# Substitutions in a minibinder designed against RimM

The target is ribosome maturation factor RimM from a Candidatus Manganitrophaceae bacterium: MNEDLITIGKVLKPLGLQGEVKVALLTDFPERFDDLETVTVRRNEGDFFQLDIARVRHGAPFVYLSFVGLTDLAKVRPLQGALLQVPASERVVLREGRYFHSDLLGMDVYTTSGLVLGEISDIIETGSHDVLVVSNGTKEFMIPAHPKFVVSLDLLKKRIVIDPVEGLLDL

The starting design is a 77-residue minibinder: GRFARITVTRRSLVPEPLDSLRVTITQPLDEDDPGHLDWLIDRAFRVLNVIAFSERDPFDLENSELESFEVEVFERN

A model of the two together, with the target as the first chain:
């Protein structure tokens, strides 16, 4: 797989004797750990491998992880100091006030059927869900920034996929 | 700079589930463009329409009426 990786956490230290590790959060979206099945563990540029996540426990500003097959202190101790990375294409949960508007401006917008809608040209704050304004040069579309409509978001590829429920794009 | 704060409120004409929907947007205003405020007002109504379309119990725009419409122009640092 030849894609850019983003760092979402750093292993600080083992916690207890059963293979749990304390992880410093390096993402604005800590809930993304809840849906992760695998993560790349990077100890340096040439020393990386994938682990399957067994359990996730939250405790801001940290997260606590355990890994399939790594169930004791001796097996997780070598992970101390390692970076936890995922492909930039991994889905991000949108939450009010949890993304930077500057990160979204200029993103290419697609529907779940592959239709190209345009790029994000503006974001309108409303006191409830923000509204993404998408322009293709001749038409504007307005998409509430809510998981009902936003299926995936890839900050590195500058791509967002929306599910345009019937009638939304005609408003 | 100059800004416009536009608030649109629609009231439901049906007894339930929602009795009103209110949207406020605040946008930079170019006072040198005489059509810009009207364009922003149109934008506020379009925003209300898409918010009404949002989940849970969508607000029924067809069985509603405009309750209030407010525009405030102000200066902000």
């Amino acid at each position: 797989m030849n894609e850019d990786l983003i760092t979402i956490g750093k292993v600080l230290k083992p916690l207890g004797l059963q293979g749990e590790v304390k992880v410093a959060l390096l993402t604005d979206f800590p809930e993304r750990f809840d849906d992760l099945e695998t993560v790349t563990v990077r100890r340096n540029e040439g020393d990386f491998f994938q682990l399957d996540i067994a359990r996730v426990r939250h405790g801001a500003p940290f997260v606590y992880l355990s890994f399939v097959g790594l169930t004791d202190l001796a097996k997780v101790r070598p992970l101390q100091g390692a970076l936890l990375q995922v492909p930039a294409s991994e889905r991000v949960v949108l939450r009010e006030g949890r993304y930077f508007h500057s990160d979204l401006l200029g993103m290419d917008v697609y529907t779940t059927s592959g239709l190209v809608l345009g790029e994000i040209s503006d974001i309108i704050e409303t006191g409830s869900h923000d509204v993404l304004v998408v322009s293709n040069g001749t038409k504007e579309f307005m998409i509430p920034a809510h998981p009902k409509f936003v299926v995936s978001l890839d900050l590195l590829k500058k791509r967002i996929v929306i599910d345009p429920v019937e009638g939304l794009l005609d408003l | 700079g100059r800004f416009a704060r536009i608030t649109v409120t629609r009231r439901s004409l049906v007894p339930e589930p929602l009795d009103s929907l209110r949207v406020t947007i605040t946008q930079p205003l170019d006072e040198d463009d005489p059509g810009h405020l009207d364009w922003l007002i149109d934008r506020a109504f379009r925003v209300l329409n898409v918010i009404a379309f949002s989940e849970r119990d969508p607000f029924d725009l067809e069985n509603s009426e405009l309750e209030s419409f407010e525009v405030e122009v102000f200066e902000r640092n």

The binder meets RimM mainly through its first helix. Binder Arg43 and Arg46 face an acidic edge formed by target Asp122 and Glu140. Binder Val47, Val50 and Ile51, with Ile25 from the second strand, cover a hydrophobic center around target Ile124, Val131 and Met142. Binder Phe53 occupies a pocket lined by target Phe149, Val165, Gly167, Leu168 and Leu171.

All structures and binding outcomes described here are computed, and none is measured. Each trial modifies the best design so far, called the reference, and is compared with it.

## The central face of the helix

Trial 1 changes binder Arg43 to Met, Phe53 to Arg and Glu55 to Asp, and scores far below the starting reference. The variant cannot be placed reliably on RimM, so any explanation rests on the old contacts. Met cannot form Arg43's salt bridges with target Asp122 and Glu140, and Arg53 would bring a charge into a nonpolar pocket. Either could account for the loss.

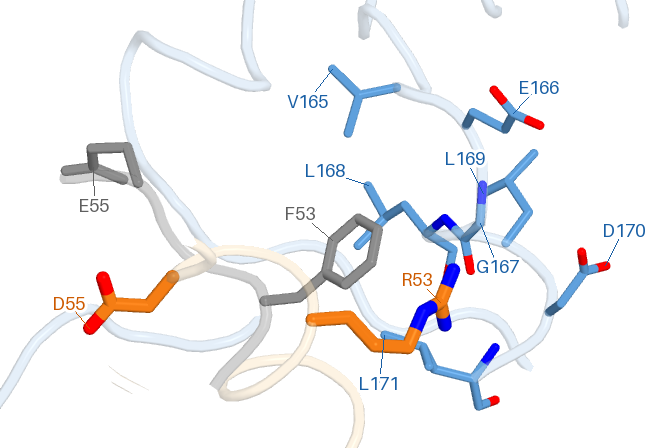
Binder Phe53 to Arg and Glu55 to Asp near target Val165, Leu168 and Leu171, with old side chains gray, new ones orange and target residues blue. These views use one predicted model apiece and draw its polar contacts as dashes; some don't hold up in repeat predictions, and the text doesn't count them.

In trial 2, binder Val47 to Phe and Asn49 to His together score far below the reference, leaving the binding mode uncertain. Val47 rests against target Ile124 and Met142, whereas Asn49 only grazes target Leu171. Crowding by the larger ring at position 47 is plausible, although the substitutions are not tested separately.

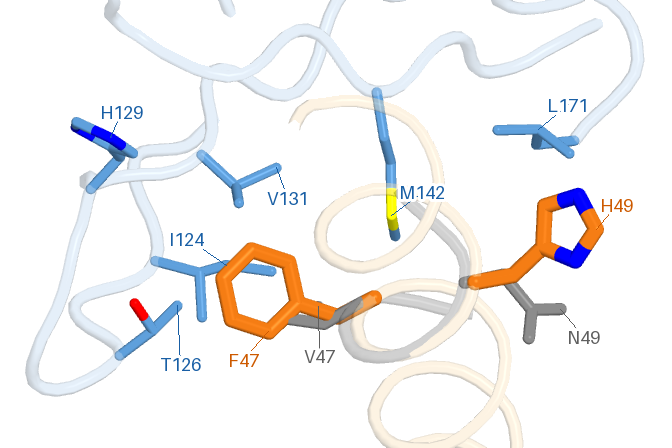
Binder Val47 to Phe and Asn49 to His, with target Ile124, Val131, Met142 and Leu171.

Trial 3 pairs binder Ile25 to Tyr with Val47 to Met. It also scores far below the reference and yields no dependable complex. Both original residues contact target Ile124, which may accommodate compact, branched side chains more readily than longer ones.

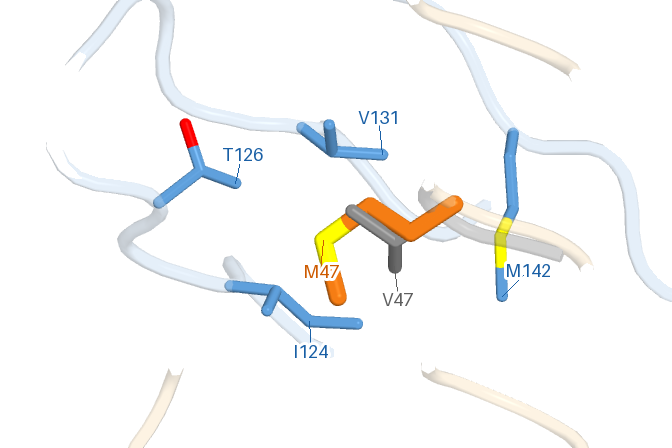
Binder Val47 to Met beside target Ile124, Thr126, Val131 and Met142.

## The helix end and the loops

Trial 4 changes binder Ser54 to Leu and Glu55 to Tyr; the variant scores above the reference and replaces it. The original residues, at the end of the helix, make only glancing contact. Leu54 now lies against target His129, Pro144, His146 and Phe149, while Tyr55 both leans on target His129 and hydrogen bonds to it. The pair probably helps by extending the buried surface.

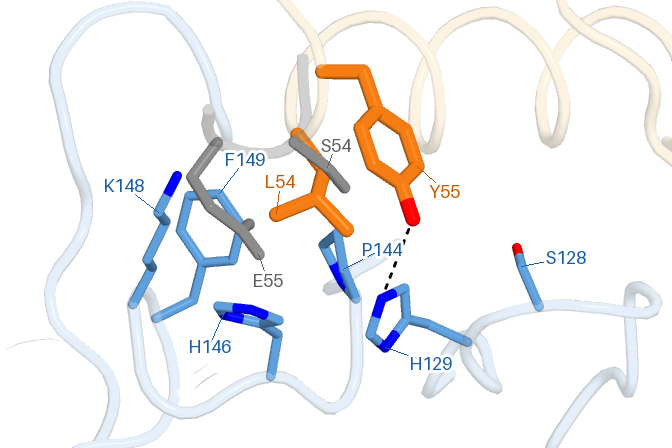
Binder Ser54 to Leu and Glu55 to Tyr among target His129, Pro144, His146 and Phe149.

With binder Leu54 to Ser and Tyr55 to His, trial 5 scores below the new reference. Ser54 still meets target Pro144 and Phe149 but loses His129 and His146, and binder His55 finds no lasting partner. This supports the inference that coverage around the target histidines is useful.

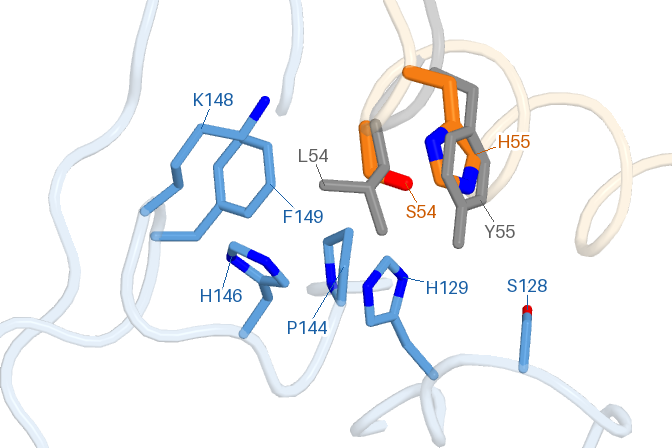
Binder Leu54 to Ser and Tyr55 to His near target His129, Pro144, His146 and Phe149.

Trial 6 makes two binder loop substitutions, Glu16 to Arg and Pro58 to Leu, and scores above the reference. Neither position holds a steady contact with RimM before or after, so the contacts do not explain the gain. Both substitutions are carried forward with Leu54 and Tyr55.

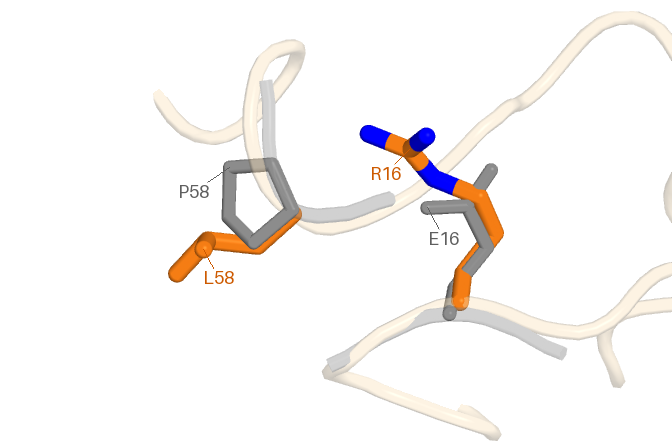
Binder Pro58 to Leu and Glu16 to Arg, with no target residue near enough to be drawn.

## The hydrophobic center and the pocket

Binder Val47 to Ala and Phe53 to Trp, in trial 7, score far below the reference. Ala47 loses target Ile124 and only brushes Val131 and Met142. Trp53 keeps the pocket contacts and adds target Pro144, and binder Ile51 reaches target His129. These additions evidently do not compensate: Ala may leave a gap, Trp may fit awkwardly, or both.

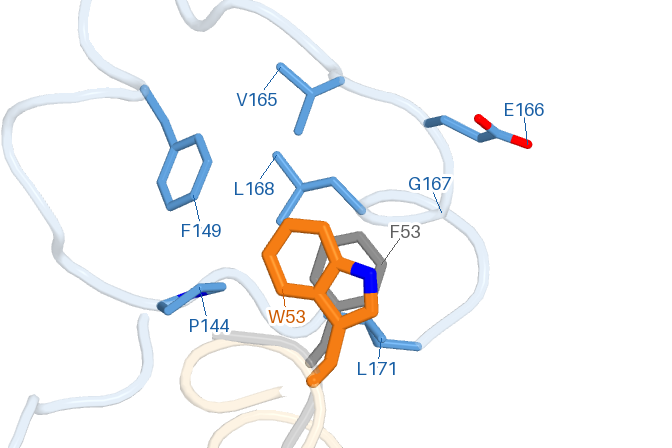
Binder Phe53 to Trp among target Pro144, Phe149, Val165, Leu168 and Leu171.

Trial 8 changes binder Leu54 to Ala, Tyr55 to Ile and Arg56 to Ile, and the result scores far below the reference. Ala54 retains target Pro144 and Phe149 but neither histidine. Tyr55 and the loop residue Arg56 touch RimM only lightly in this reference, and their replacements make no steady contact. The binder also shifts, separating its Val50 from target Val131, which suggests that the helix end helps seat the center.

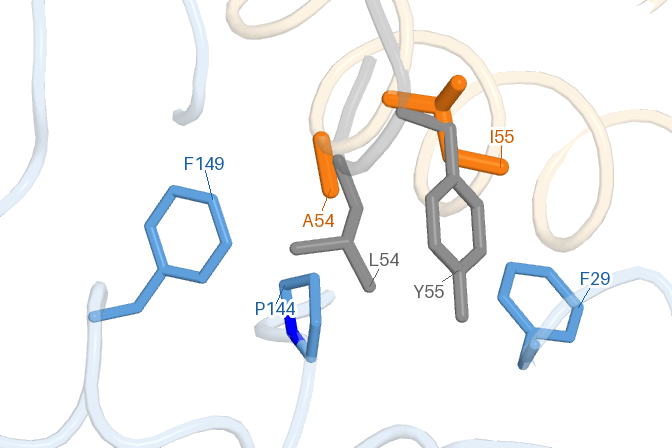
Binder Leu54 to Ala and Tyr55 to Ile, with target Phe29, Pro144 and Phe149.

In trial 9, a variant with binder Val50 to Pro and Phe53 to Met scores far below the reference. Position 50 loses target Val131, position 53 loses target Val165, and binder Arg46 no longer hydrogen bonds to the backbone of target Glu140. New contacts from binder Asn49 to target Leu171 and from binder Leu54 to target Lys148 do not offset this. Proline lacks a backbone amide hydrogen and may distort the helix, while Met may fill the pocket less completely than a ring.

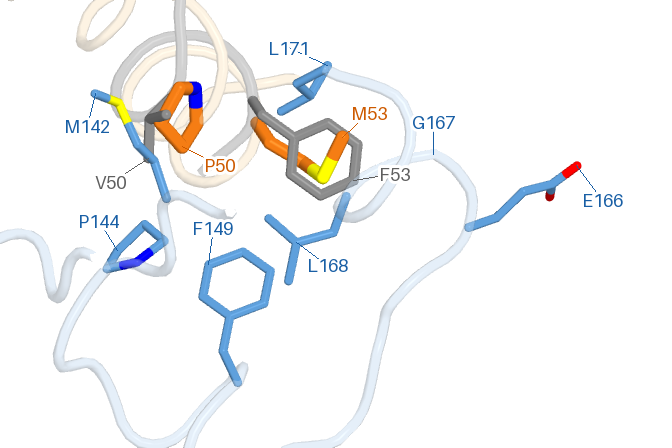
Binder Phe53 to Met and Val50 to Pro near target Met142, Pro144, Phe149 and Leu171.

Trial 10 combines binder Ile25 to Phe, Leu54 to Tyr and Tyr55 to Phe. It scores far below the reference. Phe25 still meets target Ile124, Phe55 lies against target His129, and Tyr54 gains a hydrogen bond to target His146 while losing Pro144. These modest differences do not readily explain so large a drop.

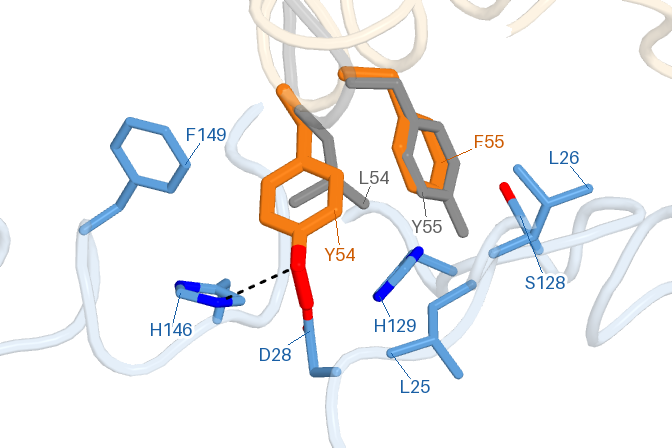
Binder Leu54 to Tyr and Tyr55 to Phe beside target Ser128, His129, His146 and Phe149.

Changing binder Ile25 to Met and Val50 to Phe in trial 11 gives a score far below the reference, with no reliable placement on RimM. Ile25 normally touches target Ile124, and Val50 nestles among target Val131, Met142, Pro144 and Leu171. A phenyl ring in that central position could push the helix away, though Met25 may also contribute.

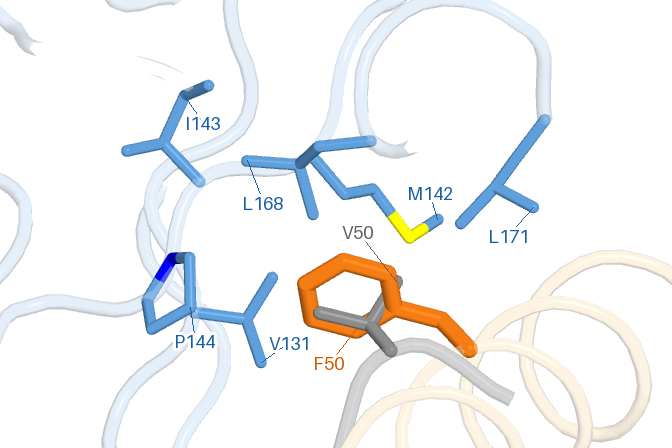
Binder Val50 to Phe among target Val131, Met142, Pro144 and Leu171.

Trial 12 introduces binder Thr24 to Asn, Phe53 to His and Leu54 to Ala, and scores far below the reference. On the second strand, Asn24 turns a glancing contact into a hydrogen bond between its backbone and that of target Thr126. His53 bonds to the backbone of target Glu166 but gives up Phe149 and Val165. Ala54 loses the target histidines, and binder Val50 again leaves target Val131. The new hydrogen bonds appear not to repay the lost packing.

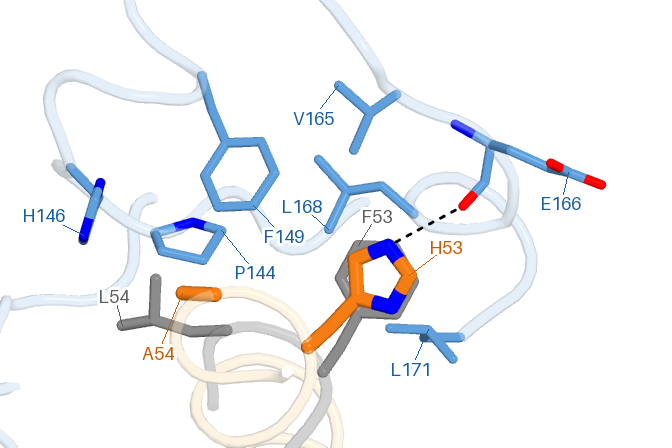
Binder Phe53 to His and Leu54 to Ala near target Pro144, His146, Phe149, Val165 and Glu166.

## The acidic edge and the periphery

Trial 13, with binder Arg43 to Lys, Arg46 to Phe and Phe53 to Ser, scores far below the reference and produces no trustworthy complex. In the reference, Arg46 forms a salt bridge with target Glu140, hydrogen bonds to the backbones of target Glu140 and Leu171, and rests on target Met142. Phe cannot supply those polar interactions, and Ser53 would leave the pocket largely empty. Lys43 preserves the charge, but its own effect cannot be separated.

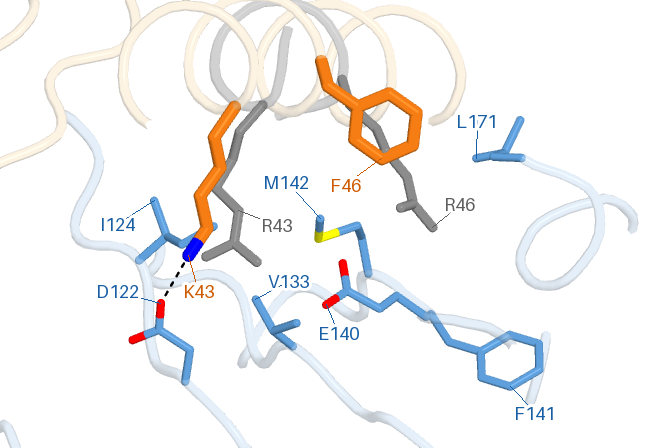
Binder Arg43 to Lys and Arg46 to Phe, with target Asp122, Ile124, Glu140 and Met142.

In trial 14, binder Arg46 to Ser and Val50 to Ala score below the reference. Ser46 keeps target Met142 but loses the salt bridge and hydrogen bonds, while Ala50 loses target Val131 and Leu171. Binder Arg43 and Val47 also come away from target Met142. The smaller side chains seem to fit but leave the site less fully engaged.

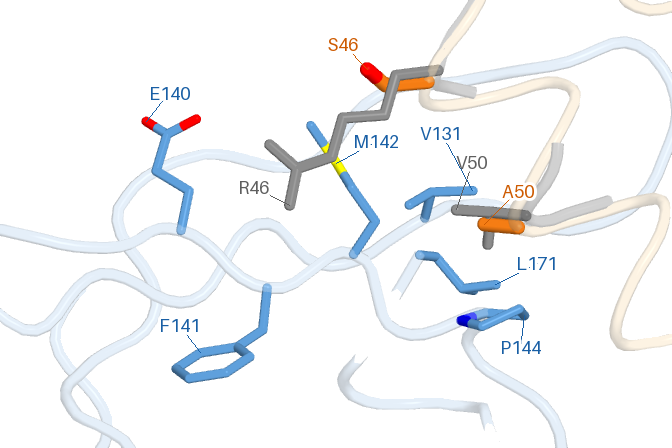
Binder Val50 to Ala and Arg46 to Ser beside target Val131, Glu140, Met142 and Leu171.

Trial 15 changes binder Arg46 to Glu and Phe53 to His, scoring far below the reference. Glu46 retains only target Met142 and carries the same charge as target Glu140, the former salt-bridge partner. His53 bonds to the backbone of target Glu166 but keeps only Leu168 of the original pocket. Binder Arg56 gains a salt bridge with target Glu166 while approaching the like charge of target Lys148. Charge reversal and poorer pocket filling are both likely costs.

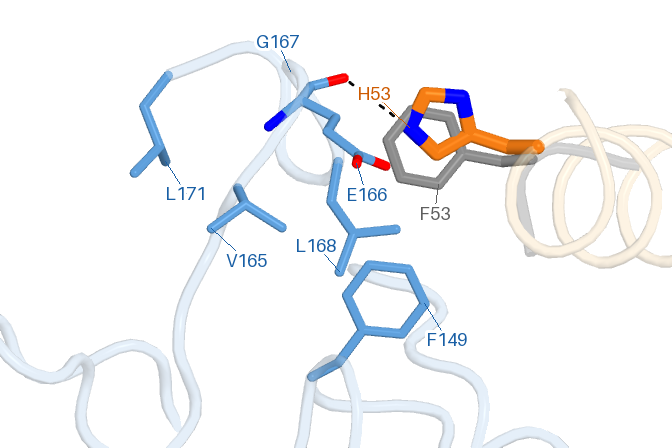
Binder Phe53 to His among target Phe149, Val165, Glu166, Leu168 and Leu171.

Binder Arg10 to Met, Asn49 to Arg and Val73 to Thr make up trial 16, which scores above the reference and takes its place. Strand positions 10 and 73 have no steady target contact, and Arg49, like Asn, only skims target Leu171. Elsewhere, a hydrogen bond forms between the backbones of binder Thr24 and target Thr126. It may contribute, but the substituted residues' own contacts do not explain the gain.

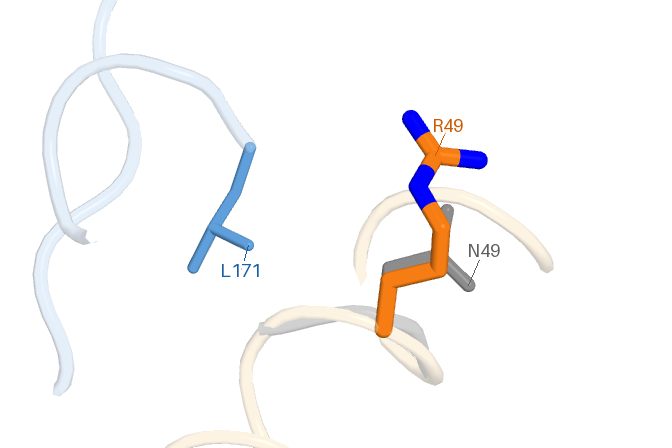
Binder Asn49 to Arg beside target Leu171.

Trial 17 changes binder Gln27 to Glu and Thr73 to Ile, and scores below this reference. Gln27, on the second strand, lightly touches target Asp122 and Ile124; Glu places a negative charge close to that aspartate. Repulsion is a reasonable inference, although Ile73, still without a steady target contact, could affect the binder's fold.

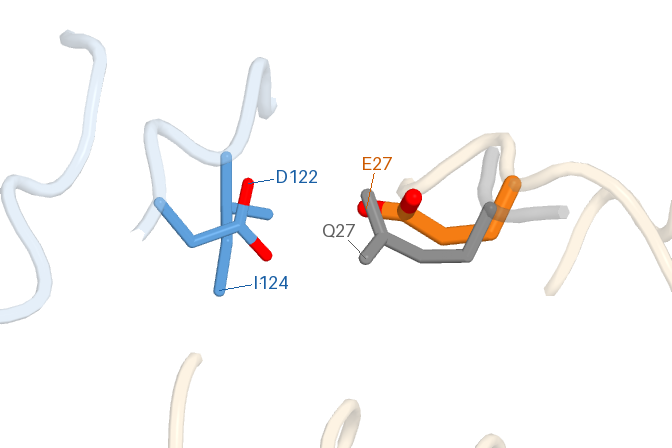
Binder Gln27 to Glu near target Asp122 and Ile124.

## The interface as a whole

The best design comes from trial 16. It scores far above the starting design, and its interface is predicted with confidence. It carries Arg10 to Met, Glu16 to Arg, Asn49 to Arg, Ser54 to Leu, Glu55 to Tyr, Pro58 to Leu and Val73 to Thr.

Its sequence is: GRFARITVTMRSLVPRPLDSLRVTITQPLDEDDPGHLDWLIDRAFRVLRVIAFLYRDLFDLENSELESFEVETFERN

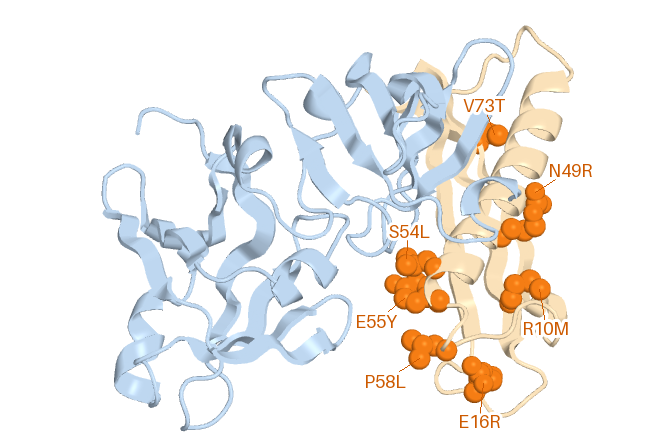
The final complex, with RimM pale blue, the binder pale orange and side chains that differ from the start as orange spheres.

The predictions favor a helix with a closely fitted hydrophobic face, although preferences at single positions are inferred from substitutions made in groups. Compact, branched side chains at binder Ile25, Val47, Val50 and Ile51 cover target Ile124, Val131 and Met142, and binder Phe53 fills the pocket between target Phe149 and Leu171. At the helix end, Leu54 and Tyr55 together extend coverage to target His129 and His146. Polar support comes from binder Arg43 and Arg46, which pair with target Glu140, and from the backbone of binder Thr24, which bonds to target Thr126.

The predictions disfavor variants that enlarge or shrink the binder's central valines, put proline in mid-helix, or replace Ile25, Phe53 or Leu54, even when new hydrogen bonds appear. They also argue against removing the arginines at positions 43 and 46, and against placing acidic side chains opposite target Asp122 or Glu140.